Q: The target is a cytotoxin from Bacillales, possibly just one domain of it: MAYQLDITNRFRRSYTKLSPELQDAVDDAIRTLANGRPYPVGLRAKKMKGHKFIFEASPTMACRITFEYENPDYMILRNVGEHDVTLKNP

The starting design is a 68-residue minibinder: SREAEEMVSITLKIAGIDVPPEFLAALRRLAAQSGRAREFLIEASHEGKIVRFQIDRGRYRIEVVPEQ

Co-folded model of the target and the binder:
């Protein structure tokens, strides 16, 4: 992977609440994001409005991952879950 | 702590990494004993890979790199 993973406690807590099926979708999204750019269009990876450093991606229609990059090669996983909750607490 | 043990398990799962059972046991044991404020770095080599585990200021990092 182009990026090593740095996982926060918030991500862990949110991740453990997800169904196994949703966890698998989240895992696939993270592996894709960790390989670096370009990202598949379907992930809808983009910088979050109103944030300088936080990005969002969509493993599924209803699920979001929030993350940021740390130089030179770390990806920080911040939160995961349903759209509204996750983007309210990125 | 239990949170740290979960973090190790989740990180390895997401990264798709198999490590030797004794290395995983050592990681889980250290994670169970670790305070949030301490910094540790542990490296092990297995089957052409280097696995690094680091706790830094309450954040958990696991790297797997080729041994080349």
């Amino acid at each position: 992977m182009a990026y090593q993973l740095d996982i926060t406690n918030r991500f862990r807590r949110s991740y453990t609440k997800l169904s196994p099926e949703l966890q698998d979708a989240v895992d696939d999204a993270i592996r894709t994001l960790a390989n670096g750019r370009p990202y598949p269009v379907g992930l809808r990876a983009k910088k979050m409005k109103g944030h300088k450093f936080i990005f969002e991606a969509s493993p599924t229609m209803a699920c979001r991952i929030t993350f940021e990059y740390e130089n030179p090669d770390y990806m920080i996983l911040r939160n995961v879950g349903e759209h509204d909750v996750t983007l309210k607490n990125p | 702590s239990r949170e740290a043990e979960e973090m190790v398990s989740i990180t390895l799962k997401i990264a798709g990494i198999d490590v030797p059972p004794e290395f995983l046991a050592a990681l889980r044991r250290l994670a169970a004993q670790s305070g949030r404020a301490r910094e540790f770095l542990i490296e092990a080599s297995h089957e052409g890979k280097i696995v690094r585990f680091q706790i830094d200021r309450g954040r958990y990092r696991i790297e797997v790199v080729p041994e080349q």

Where do they meet?

A: The binder's first helix lies against target L5, I7, R12, Y15 and I30, with binder K13 reaching the target's acidic D24 and D27. Its third strand runs alongside a target strand, where binder R59 and R61 form salt bridges with target D6 and E70. Every structure and binding outcome here is predicted, not measured.

Q: Round one mutates the binder by E3->Q. What happens?

A: E3, in the first helix, rests against target R12. Predicted binding is essentially unchanged, so the start remains the baseline. Glutamine touches R12 too, suggesting that this contact needs no negative charge.

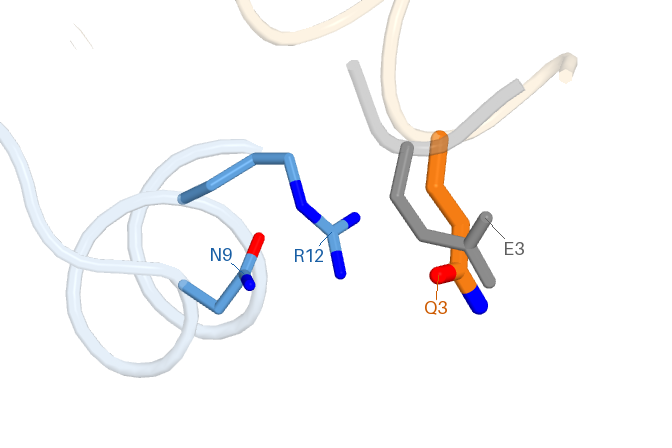
E3->Q near target N9 and R12, with the old side chain gray, the new one orange and target residues blue. These views use one predicted model apiece and draw its polar contacts as dashes; only those that persist from model to model count as bonds in the text.

Q: What about E6->W/G58->S?

A: Binder E6 forms a salt bridge with target R12, while G58, in a loop, grazes target N9. The pair is predicted to weaken binding greatly, and no reliable bound arrangement emerges. Losing the charge pairing or glycine's flexibility could be responsible, but the effects cannot be separated.

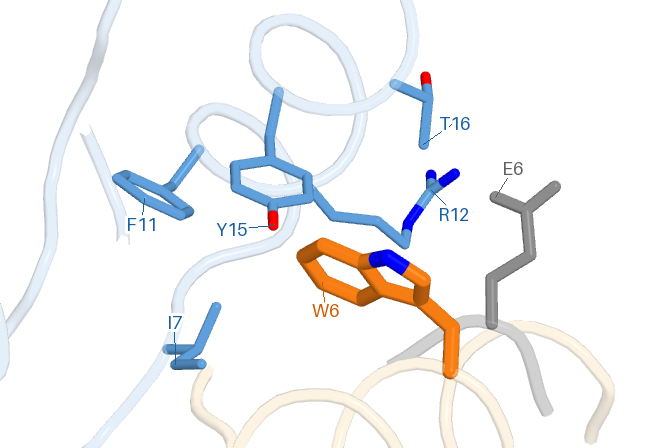
E6->W laid onto the baseline pose, with target I7, F11, R12, Y15 and T16.

Q: And E3->D/I14->N?

A: Binder E3 touches target R12. I14 nestles against target L5 and I30 and has a backbone hydrogen bond with target R31. The result is a large predicted loss, with the binder's placement uncertain. Polar asparagine may suit that hydrophobic patch poorly, though this round alone cannot assign blame.

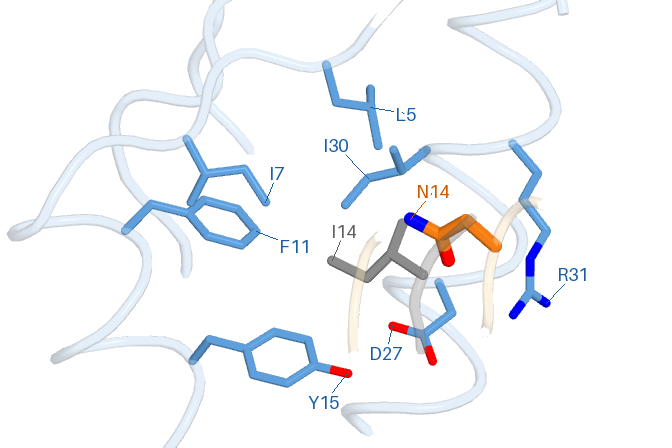
I14->N laid onto the baseline pose, with target residues including L5, I30 and R31.

Q: How does I10->F fare?

A: I10 sits in the first helix against target R12 and Y15. This mutation is predicted to diminish binding. There is no dependable pose to inspect, but a rigid aromatic ring may be too bulky for the space isoleucine fills.

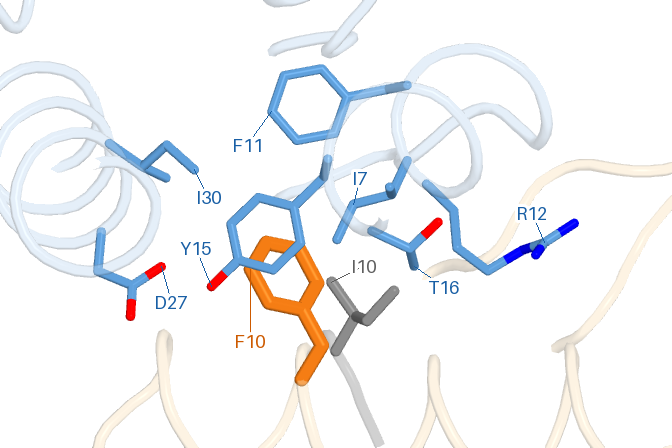
I10->F among target residues including I7, R12 and Y15.

Q: What does T11->L do?

A: T11, on the same helix, contacts target I7. Leucine is predicted to strengthen binding, and this becomes the baseline. It reaches target L5 as well as I7, probably because a longer, nonpolar side chain covers them better. Strand pairing shifts too: binder I62 gains a backbone hydrogen bond with target L5, while binder Y60 loses its bond with target I7.

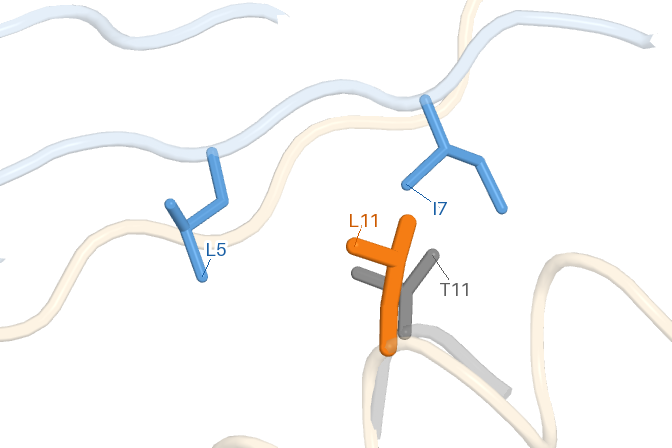
T11->L beside target L5 and I7.

Q: What about E3->D by itself?

A: E3 still leans on target R12. The mutation is predicted to be harmless but no improvement, and is not kept. Aspartate adds a salt bridge with R12 to no evident benefit. That tolerance points to I14->N as the likelier cause of the earlier pair's loss.

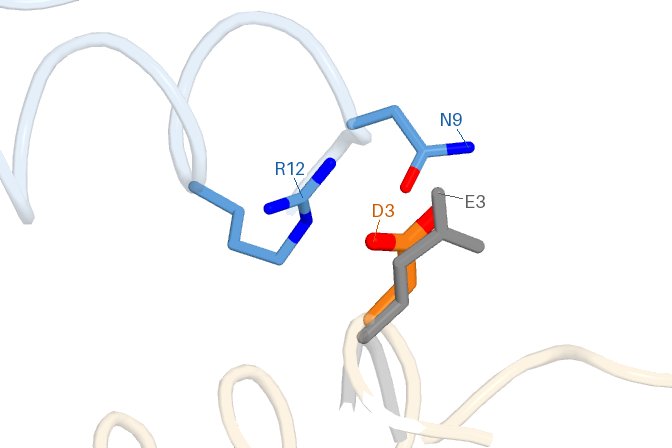
E3->D beside target N9 and R12.

Q: And V64->F, in the third strand?

A: V64 touches target Y3 and pairs with its backbone. Phenylalanine is predicted to be harmful. It contacts target M1 and L5 instead, while binder L11 loses target L5 and binder P66 loses target M1 and A2. The ring seems to disturb the strand's end and compete with L11.

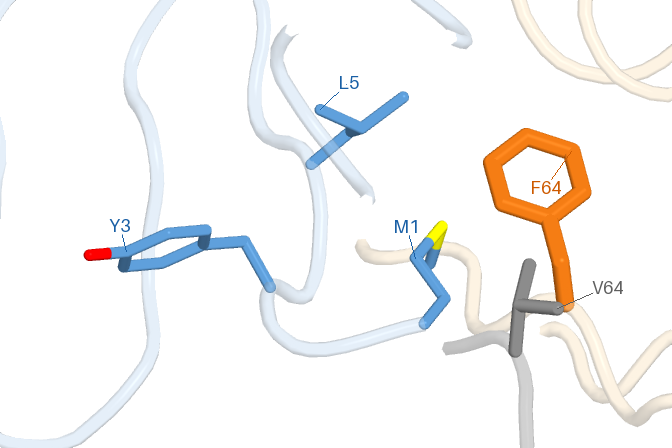
V64->F with target M1, Y3 and L5.

Q: What comes of I62->L?

A: I62 meets target L5 through both side chain and backbone. Predicted binding holds about level, so the baseline stands. Leucine keeps the backbone bond but loses the packing, while binder R59 picks up target E70 and I76. These and other shifts may offset one another.

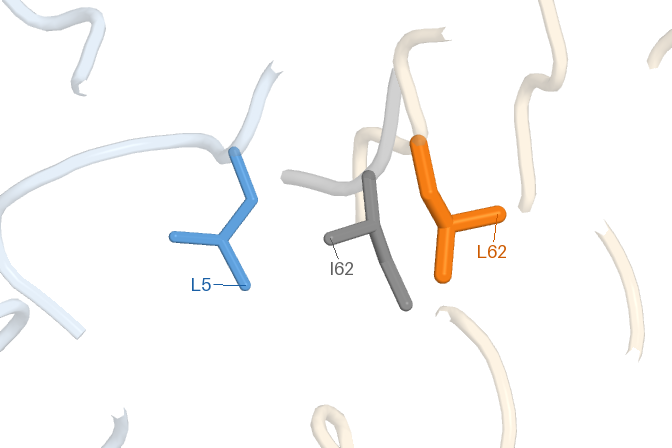
I62->L next to target L5.

Q: How about M7->A?

A: M7, in the first helix, presses against target I7, N9 and R12. Alanine is predicted to boost binding greatly and joins T11->L in the baseline. It only brushes target I7 and R12, while binder R59 gains a salt bridge with target E70 and packing against D6 and I76. A few other contacts lapse. Methionine may have been crowding the interface, so that trimming it lets the binder settle better.

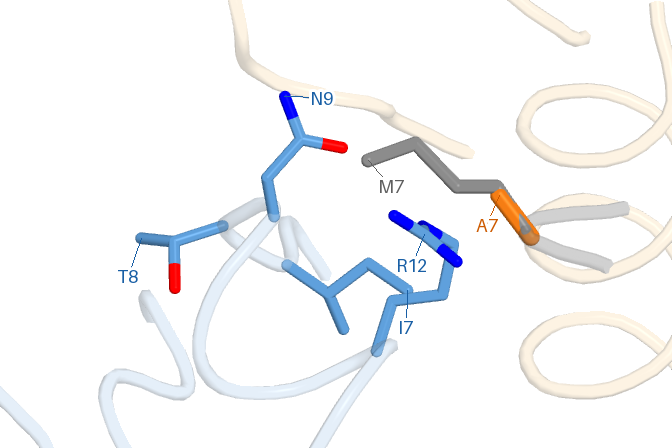
M7->A with target I7, T8, N9 and R12.

Q: What happens with L11->F/Y60->F?

A: Binder L11 covers target L5 and I7. In this baseline, binder Y60 lies against target I7 and N9, pairing with the backbone of I7 and hydrogen bonding to N9. Together the mutations bring a large predicted loss. Binder F11 shifts to target Y3 and L5, and F60 retains only the backbone bond. Both the extra helix bulk and the missing tyrosine hydroxyl could contribute.

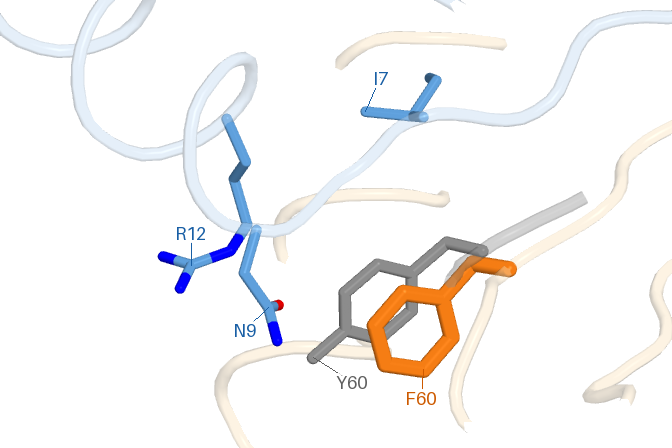
Y60->F near target I7, N9 and R12.

Q: And E63->Y?

A: E63, in the third strand, touches target Q4 and Y74 and hydrogen bonds to the latter. Tyrosine is predicted to weaken binding sharply. It keeps both neighbors but lacks the hydrogen bond. Losing the carboxylate may matter, although the contacts hardly explain so large an effect.

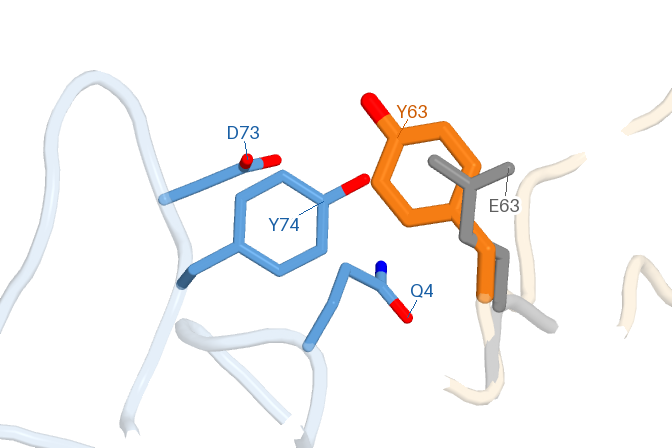
E63->Y with target Q4, D73 and Y74.

Q: What does F23->M/D56->R do?

A: Neither F23, in the binder's second helix, nor D56, in its second strand, touches the target consistently. The pair gives a predicted gain and is carried into the baseline. The new residues make no lasting contact either. Elsewhere, binder I14 gains target F11, R59 gains target T8 and I62 regains packing with target L5, while E63 loses its hydrogen bond. The effect may be indirect, through the binder's core or overall charge, and neither mutation can be credited alone.

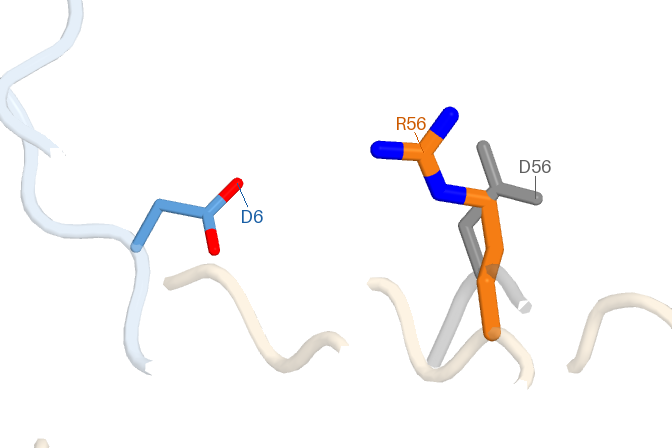
D56->R with target D6.

Q: How does E6->R/I14->Y turn out?

A: Binder E6 pairs with target R12, and I14 sits among target L5, F11 and I30. This combination is predicted to diminish binding. Arginine puts a positive charge beside R12. Tyrosine hydrogen bonds to target D27 but gives up target F11 and the backbone bond to R31, and binder K13 loses its salt bridge with target D24. Repulsion and crowding are both plausible causes.

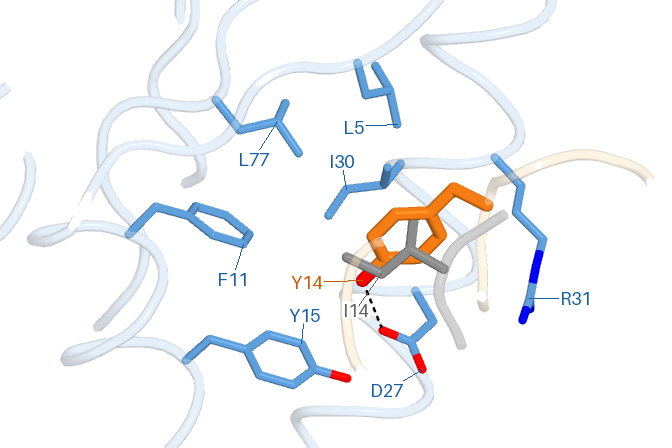
I14->Y among target residues including L5, F11, D27, I30 and R31.

Q: What about L41->V?

A: L41, in the binder's first strand, has no regular contact with the target. The prediction is neutral, and leucine stays. Valine makes no such contact either, which probably explains the indifference.

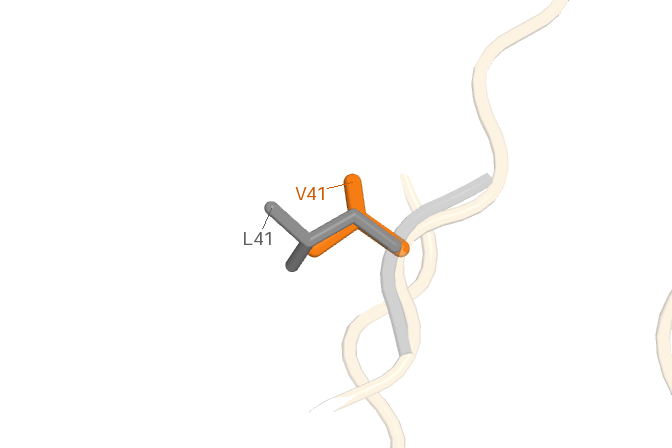
L41->V, with no target residue near enough to draw.

Q: And V65->T?

A: V65 belongs to the third strand but does not persistently engage the target. Predicted binding is about the same, leaving the baseline in place. Threonine has a similar branched shape and adds no contact, so the interface likely registers little difference.

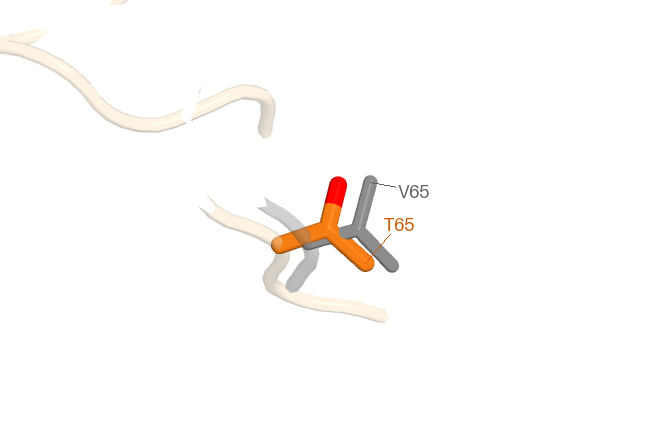
V65->T, with no target residue within drawing range.

Q: What follows from R61->V/I62->V?

A: Binder R61 forms salt bridges with target D6 and E70 and rests on Y74, while binder I62 lies against target L5. The pair is predicted to be very harmful. V61 touches target L5, D6 and Y74 but cannot pair charges, and V62 keeps only its backbone bond. Binder G58 and Y60 also lose their hold on target N9. Binder R56 and R57 now bridge to target E70, apparently without compensating. Since I62->L is tolerated, losing R61 seems the likelier cause, though it is not isolated.

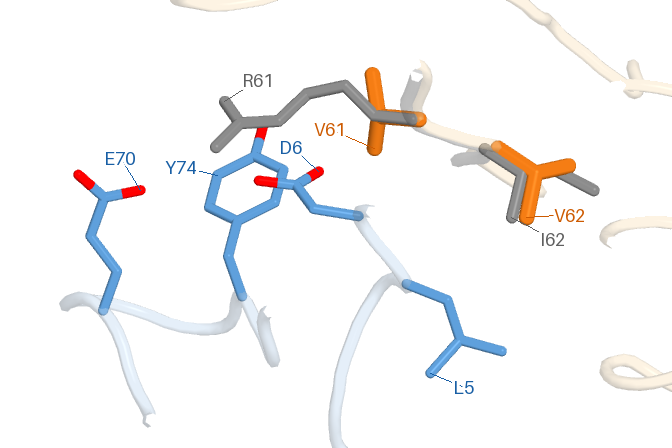
R61->V/I62->V with target L5, D6, E70 and Y74.

Q: Which design ranks best overall?

A: The one carrying M7->A/T11->L/F23->M/D56->R, a large predicted gain over the start, with a confidently modelled interface. Its sequence is: SREAEEAVSILLKIAGIDVPPEMLAALRRLAAQSGRAREFLIEASHEGKIVRFQIRRGRYRIEVVPEQ

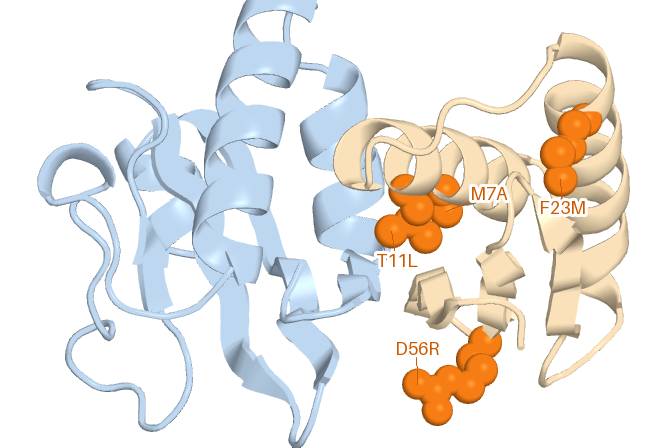
The whole final complex, with the target pale blue, the binder pale orange and side chains that differ from the start as orange spheres.

Q: What does this target want from a binder?

A: The predictions favor a helix with carefully sized nonpolar side chains: small alanine at binder position 7, leucine at 11 over target L5 and I7, and isoleucines at 10 and 14, near target Y15 and I30 respectively. Complementary charges flank this patch, with binder E6 facing target R12 and K13 facing target D24 and D27.

They also favor backbone pairing of binder G58, Y60 and I62 with target N9, I7 and L5. Along that strand, the best design has arginines at 59 and 61 for target D6 and E70, tyrosine at 60, glutamate at 63 and compact valine at 64. Binder M23 and R56 are predicted to be helpful together, and positions 3, 41, 62 and 65 tolerate the conservative single mutations tried.

The predictions argue against aromatic rings at binder positions 10, 63 and 64. Less certainly, because the mutations come in pairs, they disfavor a ring at 11, asparagine or tyrosine at 14, and removing the charge match at 6 or 61. Fit appears to matter more here than added bulk.